# Mutating a minibinder against a Nevskiaceae thioredoxin

Our target was a thiol-disulfide isomerase, or thioredoxin, from Nevskiaceae.

Target sequence: MRCCTLLLLLLLCGAAQARGLENRAAPALHATTLDGSSYSLAAHRGELVIVNFWASWCAPCQEELPAFEAYYRAHRDEGLSVLAINTDDPEQLDKVRHIAAQYSFPTALIAQLQAPGYGRIWRLPISFVIDRDGVLRFDGGAGQRKLWDLPSLEQELRPLLQATAAPTR

Starting minibinder: QDEFEDALDYIFESAKNDEEKKMRLKFVFERFLGDFSDEDLEKFHEKLKKKKTPSPELKKEFAKFMRRKIEEKRRRQ

A model of the two together, with the target as the first chain:
């Protein structure tokens, strides 16, 4: 009986946590980007943050990245930050660097990412959107598949981009 | 368990060709490997066998990949 109760609670906690990420404080995220720089989600408080997971073999990922680039170039001076997380096998590093060099936003390898609160990344592409207050507003891992394009980024993220960050304490 | 079936459905609905199916299978398997019991691995393999979409060649290649990864996991214990 005690083992069954603990197992049930763990299952409920897992499910609730996966569905519970949206509209709560975004879990901590740290990475080392391909250029050796540190990236910390906490250091980007006050900015709208997009975190996007991709792989070179993922055709819809490769369709999505140019939209993120166009959006980033249009709005980077308005407090937009984009971090791309590459999930290719380590042996593909040269290919990954070549692809990442096409884009203005930083890229980190998943092996150089510490983001345990974001769950298991097994679908691609997946993105997360964190508002200026550090609140997670979109969990790409929780729902139906989402493929971003420039019109949907402009339309759906406009309220978050135009919002003023609340004072931190 | 349902997470495995959802993953297989996602792969075979999403991928355009056998190469992308292979890469997605490998990616999903590596993400779940730490959670797989021997029973879970057998269930996953049986579900893969029943899918119509992957070619017999892809199924064979993936079975070899799974066996190799399981052996690597056992050696690290």
């Amino acid at each position: 009986m005690r083992c069954c109760t603990l197992l049930l609670l763990l299952l409920l906690c897992g499910a609730a946590q996966a569905r519970g990420l949206e509209n709560r404080a975004a879990p901590a995220l740290h990475a080392t980007t391909l250029d050796g720089s540190s990236y910390s989600l906490a250091a980007h408080r006050g900015e709208l943050v997009i975190v996007n997971f991709w792989a070179s073999w993922c055709a819809p990922c490769q369709e999505e990245l140019p939209a993120f680039e166009a959006y980033y170039r249009a709005h980077r001076d308005e407090g937009l930050s984009v971090l791309a997380i590459n999930t290719d096998d380590p042996e593909q590093l040269d290919k990954v660097r070549h692809i990442a060099a096409q884009y203005s936003f930083p890229t980190a390898l998943i092996a150089q990412l510490q983001a345990p609160g974001y769950g298991r990344i097994w679908r691609l592409p997946i993105s997360f959107v964190i508002d200026r207050d550090g609140v997670l507003r979109f969990d790409g891992g929780a729902g139906q598949r989402k493929l971003w394009d420039l019109p949907s980024l402009e339309q759906e993220l406009r309220p978050l981009l135009q919002a003023t960050a609340a004072p931190t304490r | 368990q349902d997470e495995f079936e959802d993953a297989l459905d996602y792969i075979f609905e999403s991928a355009k060709n056998d190469e992308e199916k292979k890469m997605r299978l490998k990616f999903v398997f590596e993400r779940f490997l730490g959670d797989f019991s021997d029973e879970d691995l057998e269930k996953f393999h049986e579900k893969l066998k029943k899918k119509k979409t992957p070619s017999p060649e892809l199924k064979k290649e993936f079975a070899k990949f799974m066996r190799r990864k399981i052996e690597e996991k056992r050696r690290r214990q």

Every structure and outcome you will meet here came from computational prediction, and none was measured at the bench.

## 1. Met23 to Ile

We began in the binder's second helix, where predicted binding after Met23 to Ile was on par with that of the parent, meaning the best design so far. The branched isoleucine still lay against the target's Trp57. The binder's Tyr10 lost its hydrogen bond to the target's Leu124 backbone, apparently at little cost, and the starting design remained the parent.

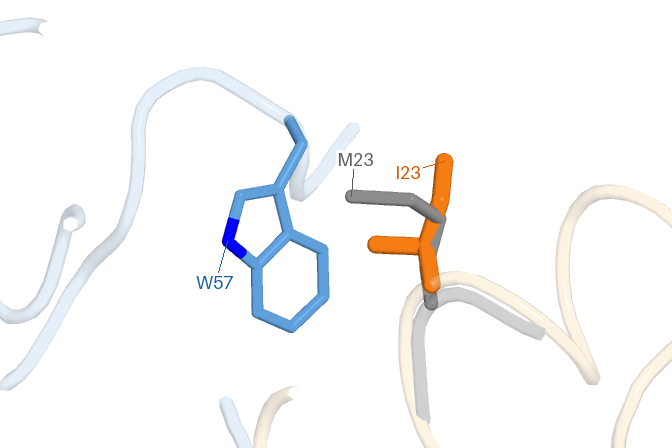
Met23 to Ile beside the target's Trp57, with the old binder laid onto the new pose, the old side chain gray, the new one orange and the target blue. Only one of the repeated predictions is pictured each time, with dashes for its possible hydrogen bonds; the description keeps to bonds found in a majority of the models.

## 2. Glu3 to Ile and Tyr10 to Trp

With Glu3 to Ile and Tyr10 to Trp made together in the first helix, recognition of the target was predicted to improve greatly. Position 3 traded a salt bridge to the target's Arg120 for a glancing contact with Trp122. At position 10, tryptophan kept tyrosine's contacts with the target's Arg123 and Arg145 and its hydrogen bond to the Leu124 backbone, while shifting its packing from Trp122 to Trp57 and Leu124.

Farther along, the binder's Glu13 paired with the target's Arg145, and its Lys16 and Glu20 reached the target's Ala59 and Cys58, respectively. The larger ring may have filled this surface better, but we could not credit either mutation alone. Both were carried forward.

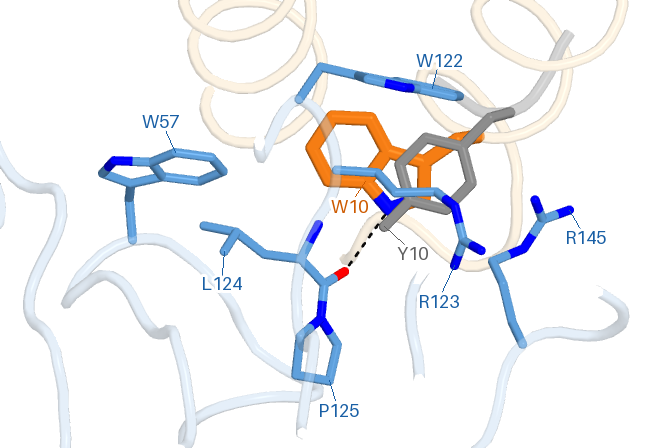
Tyr10 to Trp among the target's Trp57, Trp122, Arg123, Leu124 and Arg145.

## 3. Glu20 to Val

Against this new parent, the Glu20 to Val variant lost on predicted affinity. From the second helix, glutamate had rested on the target's Cys58 and Ala59 and hydrogen-bonded to the Ala59 backbone. Valine only grazed the target's Trp57, presumably lacking both the reach and the polar tip. We kept glutamate.

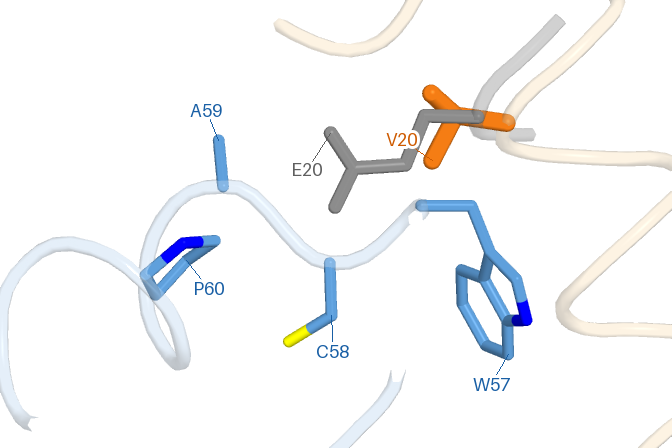
Glu20 to Val beside the target's Trp57, Cys58, Ala59 and Pro60.

## 4. Arg24 to Lys

Modelled binding after Arg24 to Lys, one helical turn along, was far worse than the parent's. Lysine preserved the positive charge and the contact with the target's Trp57, though the binder's Glu20 slipped off the target's Cys58. Perhaps arginine's flat guanidinium group suited the site better, but the contacts did not explain so large a loss. Arginine stayed.

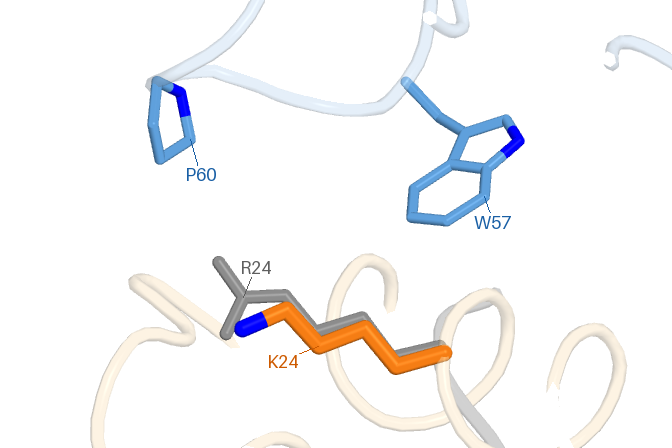
Arg24 to Lys near the target's Trp57 and Pro60.

## 5. Lys26 to Arg

When Lys26 to Arg was made in the same helix, predicted recognition deteriorated. Either side chain formed a salt bridge with the target's Asp89, and no other contact changed, so the interface offered us no clear reason. The parent kept its lysine.

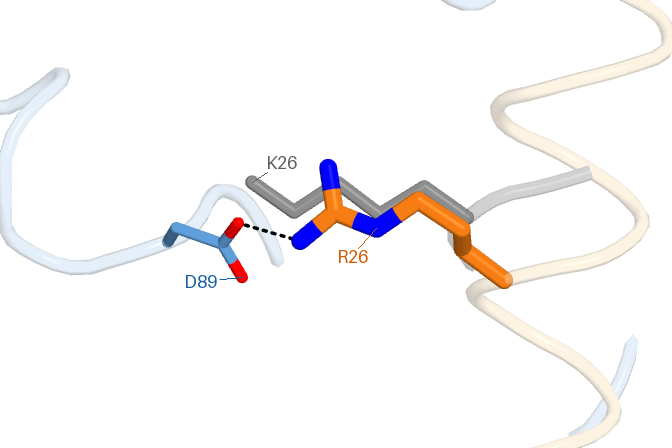
Lys26 to Arg next to the target's Asp89.

## 6. Asp6 to Glu

Back in the first helix, the Asp6 to Glu variant beat the parent on computed affinity. Aspartate had only brushed the target's Trp122 and Arg145. Glutamate settled against Trp122 and formed a salt bridge with the target's Arg123, so its extra methylene probably brought the same charge within reach of a partner. This variant became the parent.

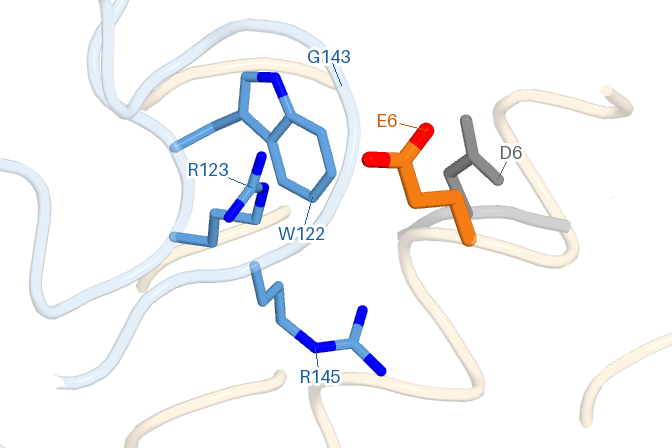
Asp6 to Glu with the target's Trp122, Arg123, Gly143 and Arg145.

## 7. Glu20 to Tyr

Binding after Glu20 to Tyr was predicted to be far worse than the parent's. The ring lay against the target's Trp57 and Cys58, but the hydrogen bond to the Ala59 backbone disappeared. The binder's Glu6 also lost its salt bridge, and Trp10 its hydrogen bond, which suggested that the bulky ring had shifted the wider fit. The mutation was dropped.

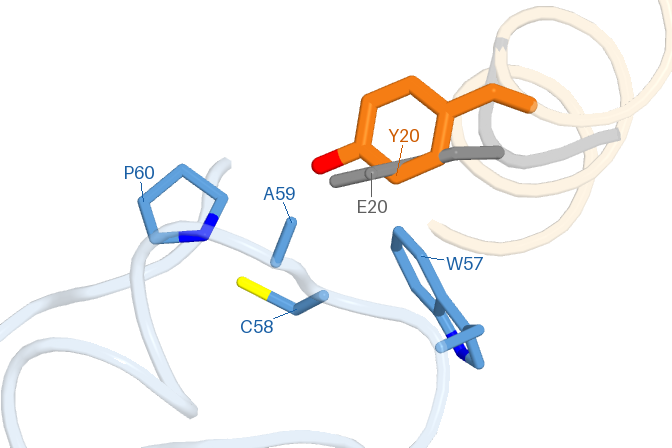
Glu20 to Tyr beside the target's Trp57, Cys58, Ala59 and Pro60.

## 8. Met23 to Leu and Arg31 to Ile

With Met23 to Leu and Arg31 to Ile, both in the second helix, modelled recognition deteriorated sharply. In the parent, Met23 had touched the target's Trp57, while Arg31 had leaned on the target's Trp122 and hydrogen-bonded to its Ile121 backbone. The variant could not be placed reliably on the target, so its contacts were unknown. An isoleucine side chain cannot make that hydrogen bond, but either mutation could have been responsible, and neither was kept.

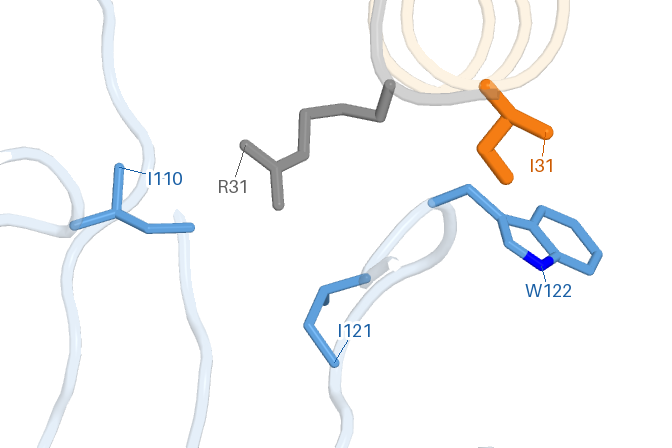
Arg31 to Ile near the target's Ile110, Ile121 and Trp122, with the variant laid onto the parent's pose.

## 9. Asp9 to Arg and Glu20 to Ile

The variant combining Asp9 to Arg with Glu20 to Ile lost heavily to the parent on predicted affinity. Again, we had no trustworthy bound structure. The binder's Asp9, in the first helix, had skimmed the target's Arg145, so arginine there might have met repulsion. Isoleucine, meanwhile, removed the carboxylate that had bonded to the target's Ala59. This step could not separate those effects, and the parent stood.

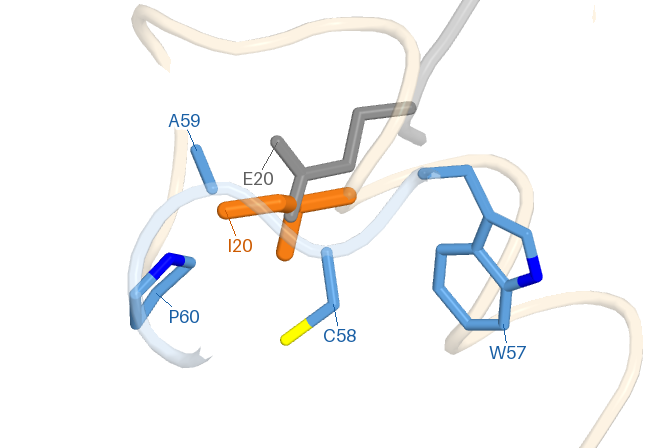
Glu20 to Ile near the target's Trp57, Cys58, Ala59 and Pro60, with the variant laid onto the parent's pose.

## 10. Met23 to Ile

Met23 to Ile returned on the current parent, and this time predicted binding was worse. Isoleucine still met the target's Trp57, but the binder's Glu20 lost its hydrogen bond to the target's Ala59, and its Phe27 left the target's Ile121. You will recall that this mutation tied in step 1, so its cost seemed to depend on the surrounding interface. Methionine stayed.

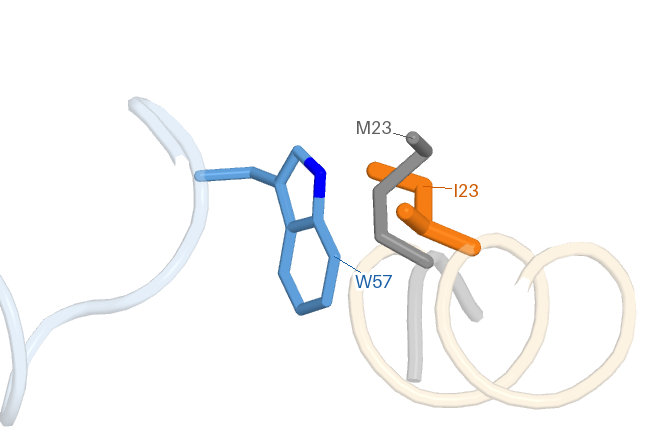
Met23 to Ile beside the target's Trp57.

## 11. Asp35 to Gln

With Asp35 to Gln, in the loop after the second helix, recognition was predicted to continue essentially unaltered. A salt bridge to the target's Arg120 gave way to a hydrogen bond and packing with the same residue. A neutral polar partner apparently served about as well as a charged one, and the parent did not change.

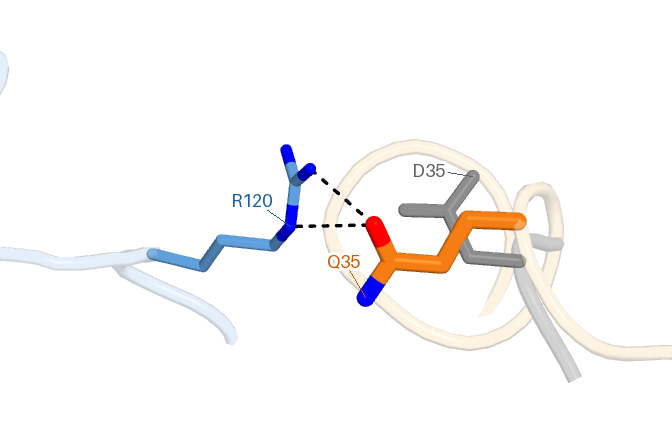
Asp35 to Gln next to the target's Arg120.

## 12. Phe32 to Trp

Against the parent, the Phe32 to Trp variant lost on modelled affinity. This second-helix phenylalanine had rested on the target's Trp122, and tryptophan spread onto Arg120 and Ile121 as well. However, the binder's neighbouring Arg31 lost its hold on Ile121 and Trp122, and its Glu6 lost the salt bridge. The bigger ring may have gained contact at its neighbour's expense. We kept phenylalanine.

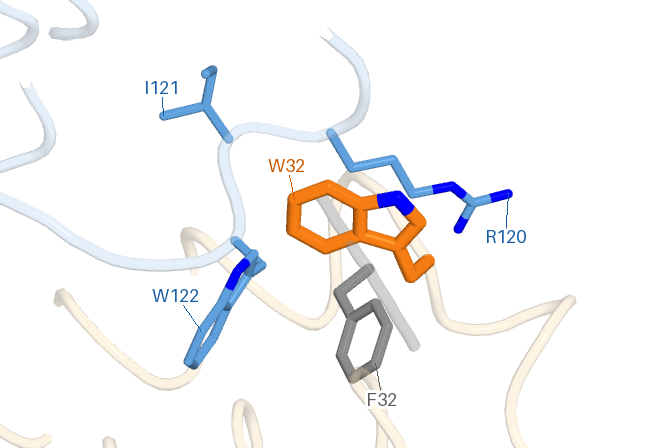
Phe32 to Trp with the target's Arg120, Ile121 and Trp122.

## 13. Glu20 to Ile

Computed binding after Glu20 to Ile, now on its own, was far worse than the parent's. Isoleucine retained contact with the target's Trp57 but gave up Cys58 and Ala59, including the backbone hydrogen bond. This mutation could therefore have sufficed for the loss in step 9, although the effect of Asp9 to Arg remained unknown. It was not kept.

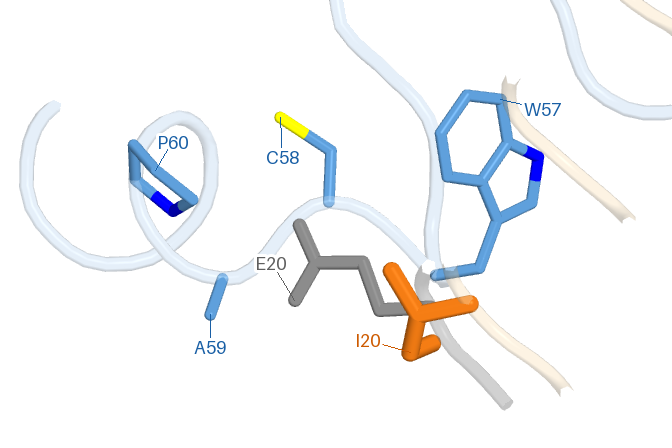
Glu20 to Ile beside the target's Trp57, Cys58, Ala59 and Pro60.

## 14. Arg24 to Gln

When Arg24 to Gln was made, predicted recognition deteriorated severely. Glutamine stayed on the target's Trp57 and added a hydrogen bond to its Leu124 backbone. Yet the binder's Trp10 lost its own bond to that backbone, Glu13 its salt bridge and Glu20 its hydrogen bond, and new contacts elsewhere did not compensate. Together with the lysine result, this suggested that neither charge nor hydrogen bonding alone could replace arginine, which remained in place.

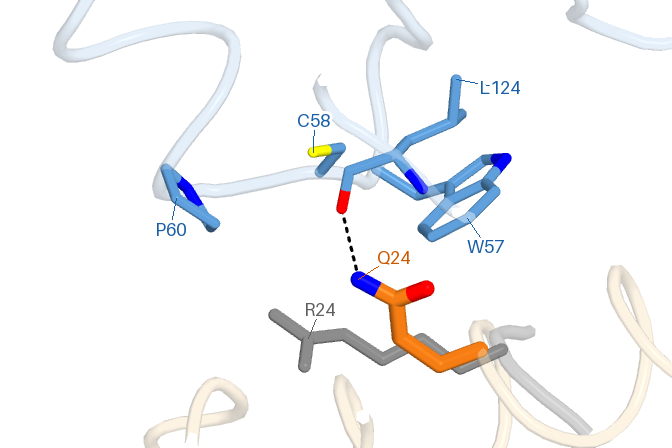
Arg24 to Gln among the target's Trp57, Cys58, Pro60 and Leu124.

## 15. Phe27 to Trp

The Phe27 to Trp variant lost to the parent by a wide margin on predicted affinity. From the second helix, both rings touched the target's Trp57, Thr87 and the stretch from Ile121 to Leu124, and tryptophan even hydrogen-bonded to Thr87. But the binder's Glu6 and Ala7 parted from the target's Arg123 and Trp122, respectively. Perhaps phenylalanine already filled this site, and a larger ring nudged the first helix away. The parent was retained.

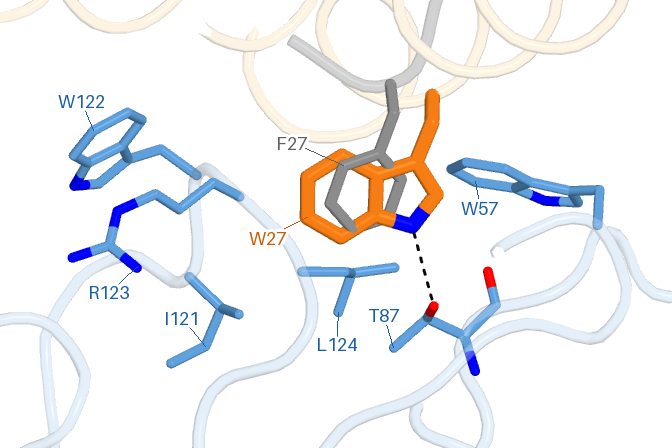
Phe27 to Trp among the target's Trp57, Thr87 and Ile121 through Leu124.

## 16. Glu20 to Gly

Modelled binding after Glu20 to Gly was far worse than the parent's. Without a side chain, position 20 made no lasting contact, and the binder's Arg24 also came off the target's Trp57. Glycine may have loosened the helix too, but what it shared with valine, tyrosine and isoleucine was the missing hydrogen bond to the target's Ala59. Glutamate stayed again.

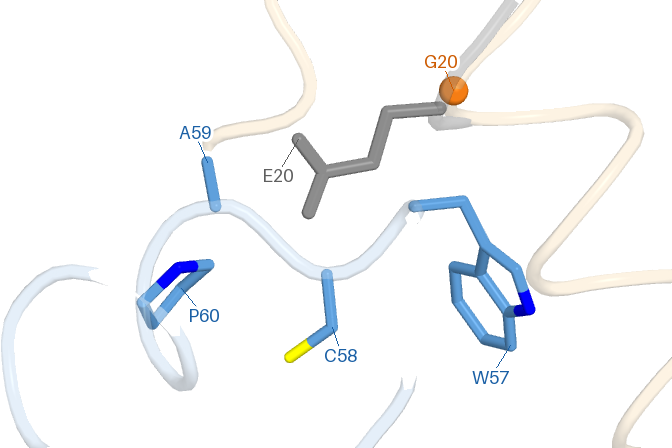
Glu20 to Gly beside the target's Trp57, Cys58, Ala59 and Pro60.

## 17. Glu30 to Lys

With Glu30 to Lys in the second helix, recognition was predicted to improve. Glutamate had held a negative charge close to the target's Asp89, and lysine formed a salt bridge there, plausibly turning repulsion into attraction. The binder's Arg31 and Phe32 also gained packing against the target's Arg120, while its Glu6 and Asp35 lost their salt bridges. The mutation was carried forward.

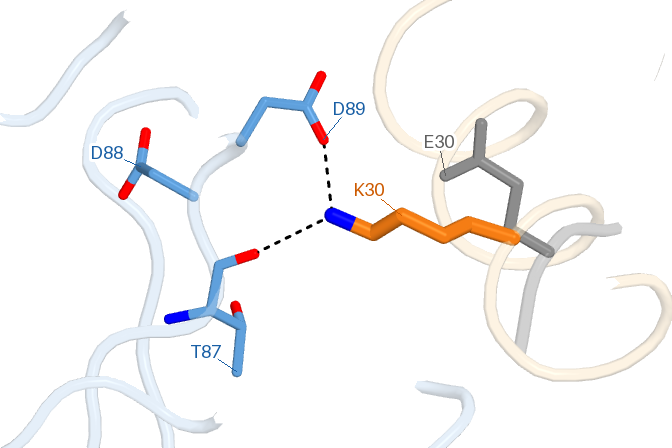
Glu30 to Lys near the target's Thr87, Asp88 and Asp89.

## What the target wanted from a binder

The best design combined Glu3 to Ile, Asp6 to Glu, Tyr10 to Trp and Glu30 to Lys. Its interface was modelled with confidence, and its predicted binding was far better than that of the start.

Final minibinder: QDIFEEALDWIFESAKNDEEKKMRLKFVFKRFLGDFSDEDLEKFHEKLKKKKTPSPELKKEFAKFMRRKIEEKRRRQ

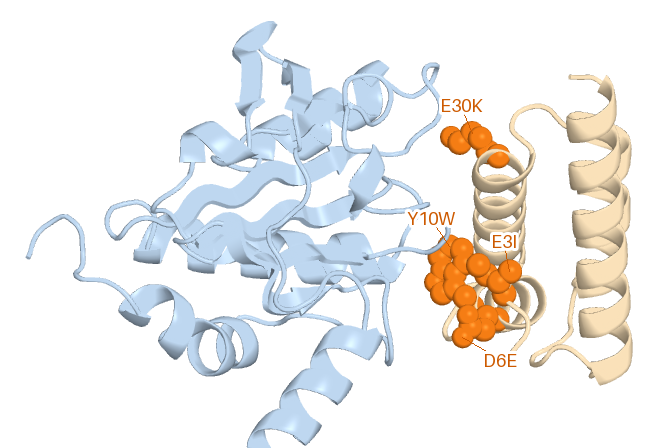
The whole final complex, with the target pale blue, the binder pale orange and the side chains that differ from the start as orange spheres.

So what did the predictions favor? At the centre, they favored well-sized aromatic rings against the target's Trp57 and its loop from Arg120 to Leu124. That meant phenylalanine at binder positions 27 and 32, and tryptophan at 10, which was tested only alongside Ile3. The binder's Met23 and Arg24 covered the target's Trp57, while its Ile3, Ala7 and Arg31 met the target's Trp122.

Around that centre, they favored complementary charge, with lysines at binder positions 26 and 30 facing the target's Asp89, and glutamate at 13 facing its Arg145. Glutamate was also preferred at binder positions 6 and 20, although neither was among the final model's contacts, so the reasons remained tentative. Position 35 accepted either aspartate or glutamine.

The predictions argued against enlarging the binder's Phe27 or Phe32 to tryptophan, replacing its Glu20 or Arg24, putting isoleucine at 23 in the later interface, or leaving an acid beside the target's Asp89. Even exchanges between lysine and arginine, at binder positions 24 and 26, cost predicted affinity.